A tyrosine in a loop of the bacterial regulatory protein RecX lay beside a helical surface bearing methionine, valine and a second tyrosine. That patch, bordered by charged side chains, was the site addressed by a nanobody. All structures and outcomes described here came from computation, and none was measured in an experiment.

Target sequence: MVTSKPREKCYASAMRMLVRREHSTLELTNKLTAKEFDQDDIDSVISSLIQKNYQSNERFAAEFIQMRFNQGKGPIKISLDLKQRGIDQFDLSEFDFYALAYKIRQQKFGQVVPSDFKEKAKQQRFLQSRGFSFEHISQSFKTA

Starting nanobody: EVQLVESGGGLVQAGGSLRLSCVASGITVSSRWLAWYRQPPGNERDWVATIDDEGTFYADSVKGRFTVSRDNAKNTLYLQMNSLEPEDTATYYCWDGAKRIWGQGTLVTVSS

Here is the predicted structure of the unmutated complex.
């Protein structure tokens, strides 16, 4: 039998990762490479896991977006983070970033809309650093 | 409709054994990616064991003490738990990897 013990160990290692949470193909590849599995075995294992639908970049992206939304991150930051993780296609439309920007501003600075230009600019810069668009930030200063 | 129903939980003394069952309907357990998880009181759900068409896999904390298996005729997944420790106290859940569906859970309490 030529089925190698290294490939079996690589499959087991990937399975232990996937049972804990979703992973992107890039993340799995990087972790298995760091564990020093042979690249041919990594490629074979990843291909098998995709075919079985045990691994899905789509499911990883959905889980990641939900987590970052819950952390108060805006769509620009989320999009950049996903692209860095090898995810080029994803859908943010289910998430209300207008409501999130409003909530995050109130939590950080209070409910009162500032009249002072310097204070408003400070709050805008904070929301921008969280990855919100200009439109989300603008609406966050309006009453419901 | 896919359902997973766990049973077999209860109170057991440390060092004892217990077998959990997960009866499936709406799916066939044969060759399927199925797993056991547990949620200790006040903690997050942790992976325990899994089975698929390539083998069985265990968390380090249960290796050698727990065995996952299936009975295709009864459409049932089992978790045999031996040498139980108080740290094994948790609600145990059956999970289907293909549909990402959870059972309702069964409570295992291990007293010292």
């Amino acid at each position: 039998m030529v089925t190698s013990k290294p490939r079996e160990k690589c499959y087991a290692s990937a399975m232990r990762m996937l049972v804990r949470r979703e992973h992107s193909t890039l993340e799995l590849t990087n972790k298995l490479t760091a564990k020093e599995f042979d690249q041919d075995d990594i490629d074979s294992v990843i291909s098998s896991l995709i075919q079985k639908n045990y691994q899905s970049n789509e499911r990883f992206a959905a889980e990641f977006i939900q987590m970052r939304f819950n952390q108060g991150k805006g769509p620009i930051k989320i999009s950049l983070d996903l692209k860095q993780r090898g995810i080029d296609q994803f859908d943010l439309s289910e998430f209300d970033f207008y409501a999130l920007a409003y909530k995050i501003r109130q939590q950080k600075f209070g409910q009162v809309v500032p009249s002072d230009f310097k204070e408003k600019a400070k709050q805008q810069r904070f929301l921008q650093s969280r990855g919100f668009s200009f439109e989300h930030i603008s609406q966050s200063f309006k009453t419901a | 409709e896919v359902q997973l129903v766990e049973s077999g939980g209860g109170l057991v003394q440390a060092g004892g054994s217990l077998r959990l069952s997960c009866v499936a309907s709406g799916i066939t357990v044969s060759s399927r990616w199925l797993a056991w998880y547990r949620q200790p009181p006040g903690n997050e759900r942790d992976w325990v064991a899994t089975i698929d068409d390539e083998g069985t896999f265990y968390a380090d904390s249960v290796k050698g003490r727990f065995t996952v298996s299936r009975d295709n005729a009864k459409n049932t997944l089992y978790l045999q738990m031996n040498s139980l420790e108080p740290e094994d106290t948790a609600t145990y859940y059956c999970w289907d990897g293909a549909k990402r569906i959870w059972g309702q859970g069964t409570l295992v309490t291990v007293s010292s």

Residues are numbered sequentially along each chain, not by an antibody scheme. In the starting model, the binder's W33 in CDR1 lay against the target's M15, V19 and loop tyrosine Y54, while framework residues Y37 and W47 also met V19. An acidic run in CDR2, the binder's D52, D53 and E54, faced the target's R7, Y11, K52 and Y54. In CDR3, R100 reached the target's E22. Each variant was compared with its parent, the best design up to that point.

There was reason to expect that W33M, D53S and A98P together made binding weaker. In the parent, W33 had covered the target's M15, V19 and Y54, D53 had formed a salt bridge with the target's K52, and A98 in CDR3 had made no lasting contact. The variant could not be placed reliably on the target. Lost aromatic surface, lost charge or a stiffened CDR3 could each have contributed.

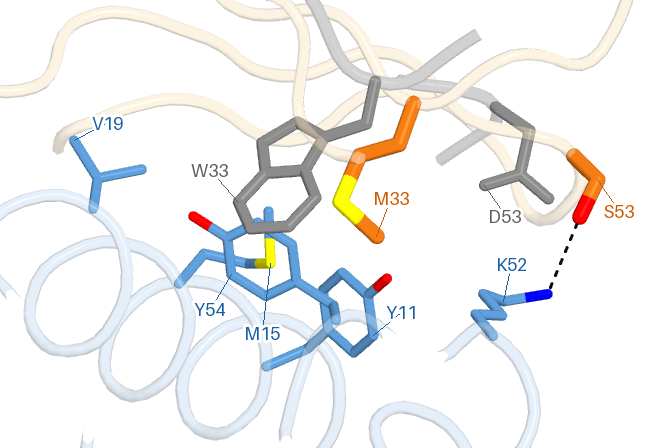
W33M and D53S near the target's Y11, M15, V19, K52 and Y54, with old side chains in gray, new ones in orange and target residues in blue. These views use one predicted model apiece and draw its polar contacts as dashes; the text counts only contacts that most of the models share.

Introduced alone, W33I was a large setback for predicted binding. No dependable complex emerged. Isoleucine is hydrophobic, but it is short and branched, and it probably could not span the target's M15, V19 and Y54 as the broad tryptophan ring had.

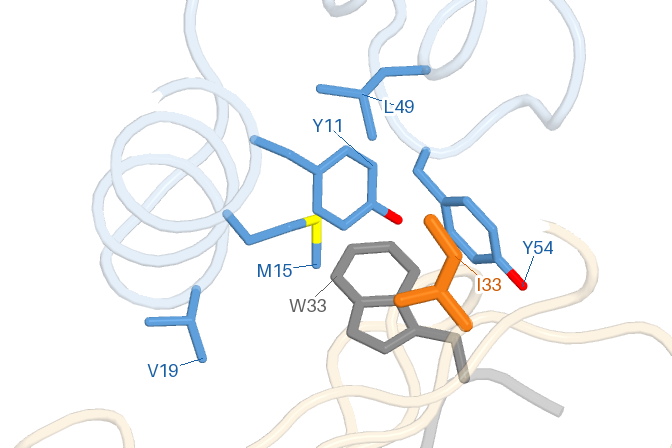
W33I with the target's M15, V19 and Y54.

The modeled complex suggested that E54D in CDR2 greatly loosened binding. The binder's glutamate had formed salt bridges with the target's R7 and K52 and rested against Y11. Aspartate keeps the charge but is one carbon shorter, so reach may have mattered, although the new placement was too uncertain to show which contact failed.

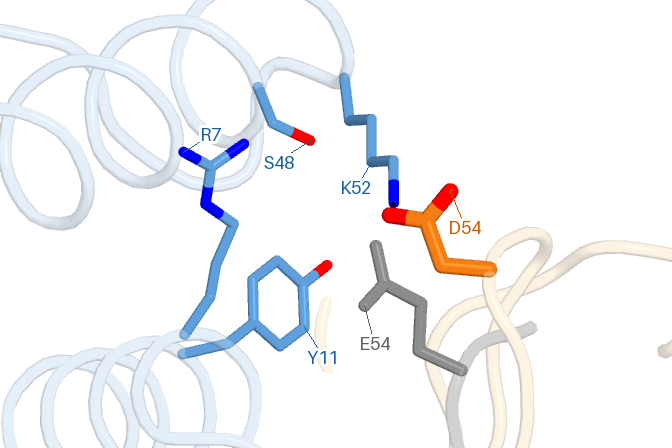
E54D with the target's R7, Y11 and K52.

Had E54I been adopted, the target would have been held much more weakly, according to the prediction. Isoleucine offered a nonpolar surface for the target's Y11 but no charge for R7 or K52, and the binder again found no settled position. This parent appeared to need both the length and the charge of glutamate.

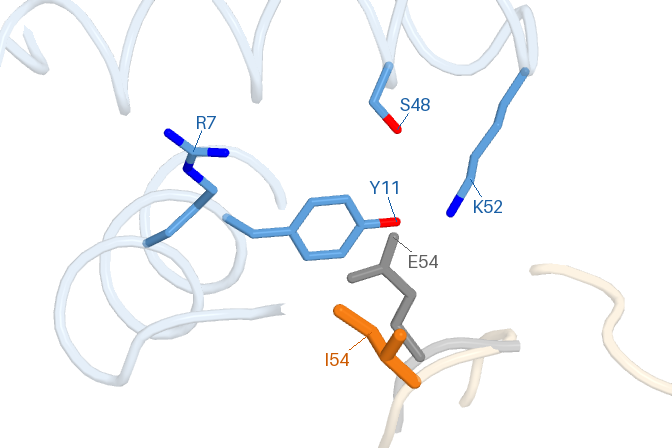
E54I with the target's R7, Y11 and K52.

The variant combining F57Y, A59V and R100Q was predicted to be a far worse binder than the parent. In CDR2, F57 had lain on the target's Y11 and A12, and A59 had only grazed R16. In CDR3, R100 had paired with the target's E22, a salt bridge that neutral glutamine cannot make. With three replacements and no trustworthy geometry, the loss could not be assigned to any one of them.

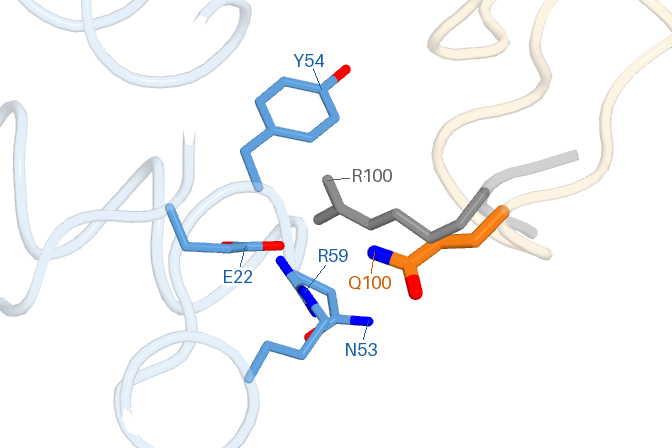
R100Q with the target's E22, N53, Y54 and R59.

D52M in CDR2 was flagged as a possible affinity gain. The aspartate had hydrogen-bonded to the target's Y11 and Y54, whereas the methionine leaned on M15, and the whole binder shifted. W33 gained a backbone hydrogen bond with the target's Y54, A98 gained one with N53, and F57 moved onto R16. In exchange, the binder gave up the hydrogen bond from Y37 to the backbone of V19, the contact of W47 with R16, and the salt bridge from D53 to the target's K52.

Burying a carboxylate costs it favorable interactions with water, so a nonpolar side chain plausibly suited the surface around M15 better, though the rearrangement may have supplied part of the gain. The D52M variant became the parent.

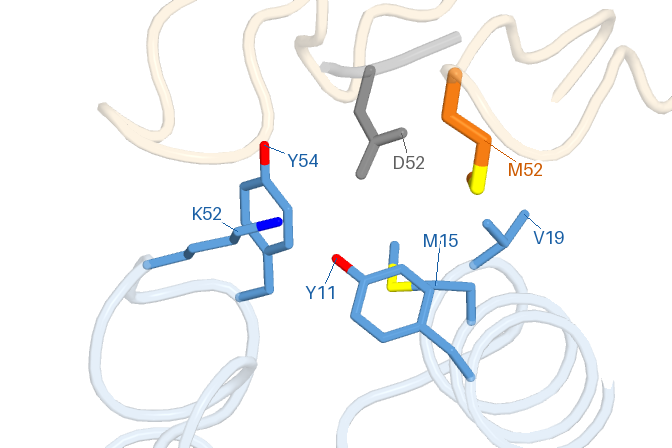
D52M with the target's Y11, M15, V19, K52 and Y54.

There was reason to expect that W33Y, F57Q and R100L together made binding much weaker. In the new parent, W33 touched the target's M15, L18, V19 and Y54, and F57 rested on R16. R100 paired with the target's E22, lay along R59 and hydrogen-bonded to the backbone of Y54. The variant altered all three contact points and yielded no credible complex, leaving their separate contributions unknown.

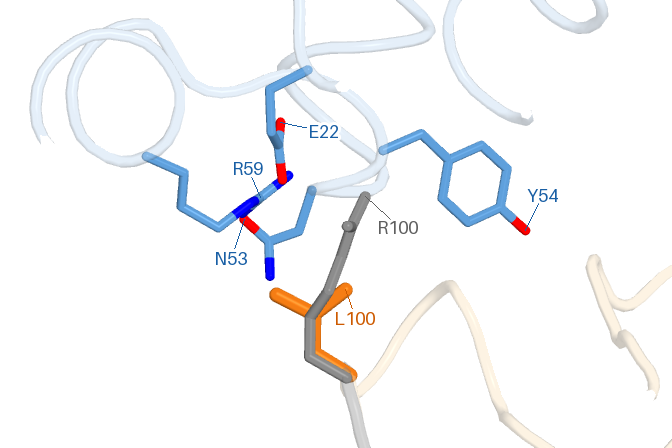
R100L, with the variant overlaid on the parent's pose, beside the target's E22, N53, Y54 and R59.

Introduced together, S31R, G97L and A98D were a major setback for computed binding. In CDR1, S31 had brushed the target's Y54, and the arginine found no steady partner. In CDR3, leucine reached the target's Y54 and R59, where glycine had only skimmed N53 and Y54. The aspartate hydrogen-bonded to N53 but lacked the alanine's contact with Y54.

The binder also moved, losing the backbone hydrogen bond between W33 and the target's Y54 and the salt bridge between R100 and E22. Added bulk in CDR3 may have displaced interactions worth more than those it created.

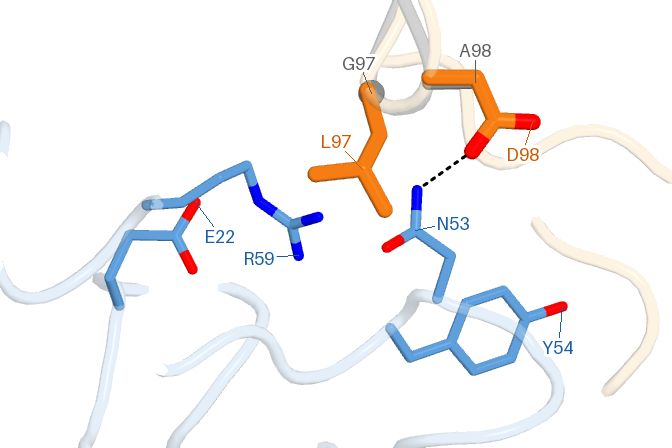
G97L and A98D, with the parent overlaid on the variant's pose, beside the target's E22, N53, Y54 and R59.

The modeled complex suggested that E54S loosened binding. In this parent, the binder's glutamate no longer made its original salt bridges and instead lay against the target's Y11 and A12. Serine kept only a faint contact with A12, so the cost probably came from leaving Y11 less covered.

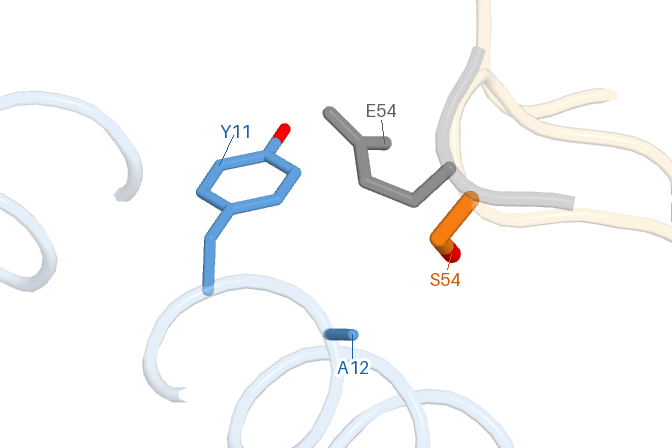
E54S with the target's Y11 and A12.

Had E54D, G97V and A98H been adopted, the predicted hold on the target would have been far weaker. These replacements shortened the side chain lying on the target's Y11 and A12 and enlarged two small CDR3 residues beside N53 and Y54. Crowding at that target loop was a plausible cause, but no reliable structure emerged, and E54D had already fared badly alone in the starting design.

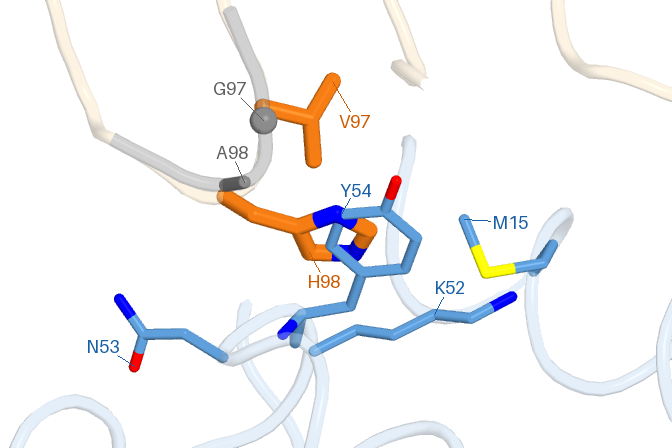
A98H and G97V, with the variant overlaid on the parent's pose, beside the target's M15, K52, N53 and Y54.

The variant carrying W33Y alone was computed to be a much worse binder than the parent. It had no well-defined placement, so keeping an aromatic ring was not enough. Tyrosine is smaller than tryptophan and ends in a hydroxyl, and it probably fitted poorly across the target's M15, L18, V19 and Y54. As with isoleucine, the result pointed to the size and shape of the indole.

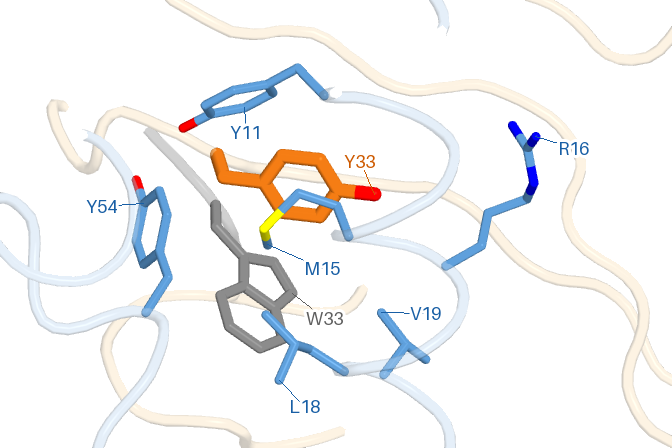
W33Y with the target's M15, L18, V19 and Y54.

F57I in CDR2 was flagged as a possible affinity gain. Both the old and new side chains rested on the target's R16, so the contacts did not explain the difference. A compact aliphatic group may simply have fitted the hydrocarbon stem of that arginine better. The replacement was carried forward alongside D52M.

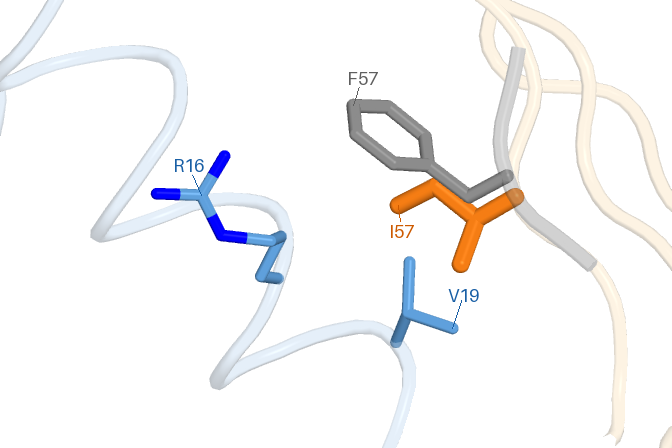
F57I with the target's R16 and V19.

There was reason to expect that M52F, D53E and E54S together made binding stronger. Phenylalanine kept the methionine's contact with the target's M15 and added A12. The binder's D53 had lacked a steady partner since the shift, but the longer glutamate formed a salt bridge with the target's K52 and both lay against and hydrogen-bonded to Y11. Serine again only grazed A12.

E54S had been unfavorable alone, so its neighbors may have compensated, with the binder's E53 taking over the contact with Y11. Their individual contributions were not separated. All three replacements passed into the parent.

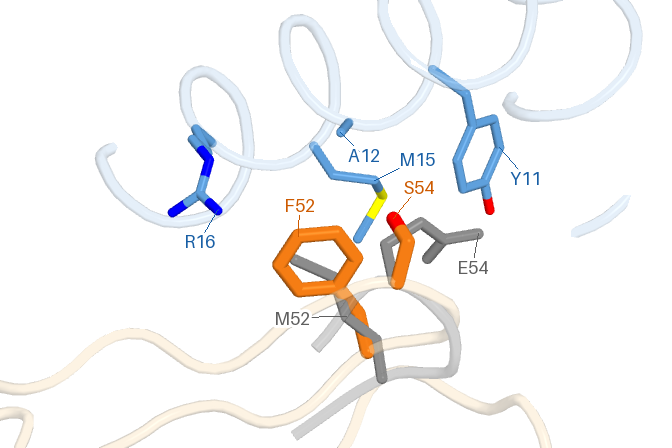
M52F and E54S with the target's Y11, A12, M15 and R16.

Introduced together, R32D, F52Y and G97A were a severe setback for predicted binding. Position 32 in CDR1 only brushed the target's Y54 with either side chain, and the new alanine in CDR3 pressed on that same tyrosine. The binder's Y52 kept M15 but exchanged A12 for Y11, while its E53 lost both its hydrogen bond and its packing with Y11. The added hydroxyl may have disturbed that arrangement, although the charge reversal and the extra methyl group could not be excluded.

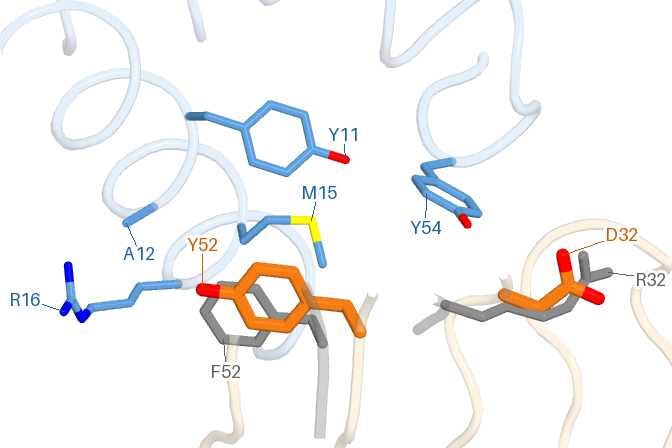
F52Y and R32D with the target's Y11, A12, M15 and Y54.

The modeled complex suggested that R100T greatly loosened binding. The arginine had formed a salt bridge with the target's E22 and lain along R59, despite their like charges. Threonine removed that potential repulsion but had neither the reach nor the charge for E22, and no convincing complex remained. The salt bridge and packing apparently outweighed the repulsion, which also fitted the poor predictions for the combinations containing R100Q and R100L.

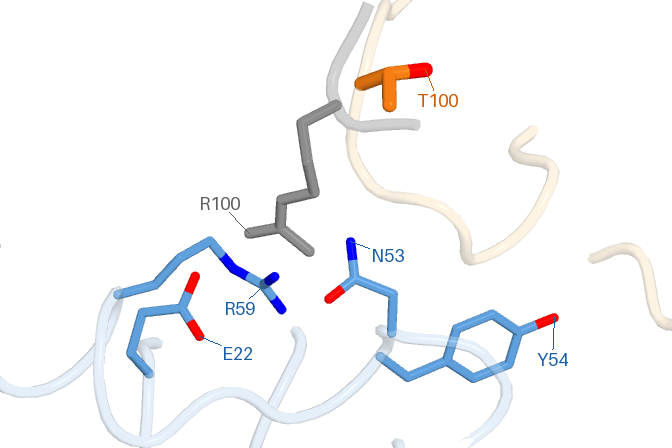
R100T with the target's E22, N53, Y54 and R59.

The best design overall was the variant that added M52F, D53E and E54S to the F57I parent. It differed from the start by D52F, D53E, E54S and F57I, all in CDR2. Its predicted binding was far better than that of the starting nanobody, although confidence in its interface was only moderate.

Best design: EVQLVESGGGLVQAGGSLRLSCVASGITVSSRWLAWYRQPPGNERDWVATIFESGTIYADSVKGRFTVSRDNAKNTLYLQMNSLEPEDTATYYCWDGAKRIWGQGTLVTVSS

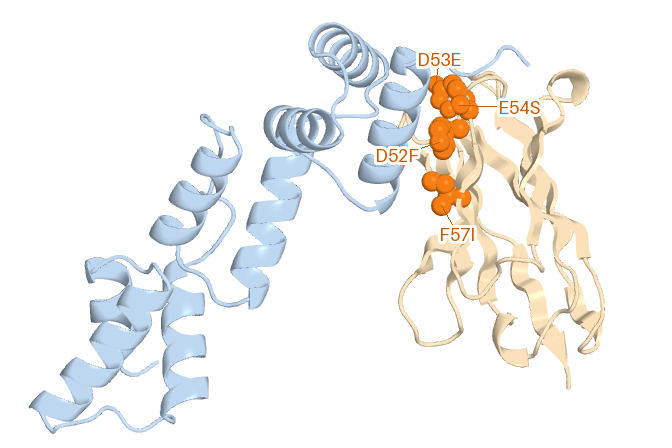
The final complex, with the target in pale blue, the binder in pale orange and the side chains that differ from the start as orange spheres.

The predictions favored a hydrophobic center with charged partners at its edges. At the center, the binder's W33 covered the target's M15, L18, V19 and Y54, supported by W47 and T50 on V19. Binder position 52 did best with a nonpolar side chain against M15, and position 57 did better with isoleucine than phenylalanine against R16. At one edge, the models favored a CDR2 glutamate long enough to lie on the target's Y11, supplied in the best design by E53, which also reached the target's K52. At the other, they favored the binder's R100 opposite E22, with small residues at 97 and 98 letting CDR3 approach the target's N53 and Y54.

The predictions argued against shrinking W33, removing the arginine at 100, or giving up the glutamate on Y11 without another to take its place. Bulk at binder positions 97 and 98 and a tyrosine at 52 also looked unfavorable, though those were seen only in combination with other replacements.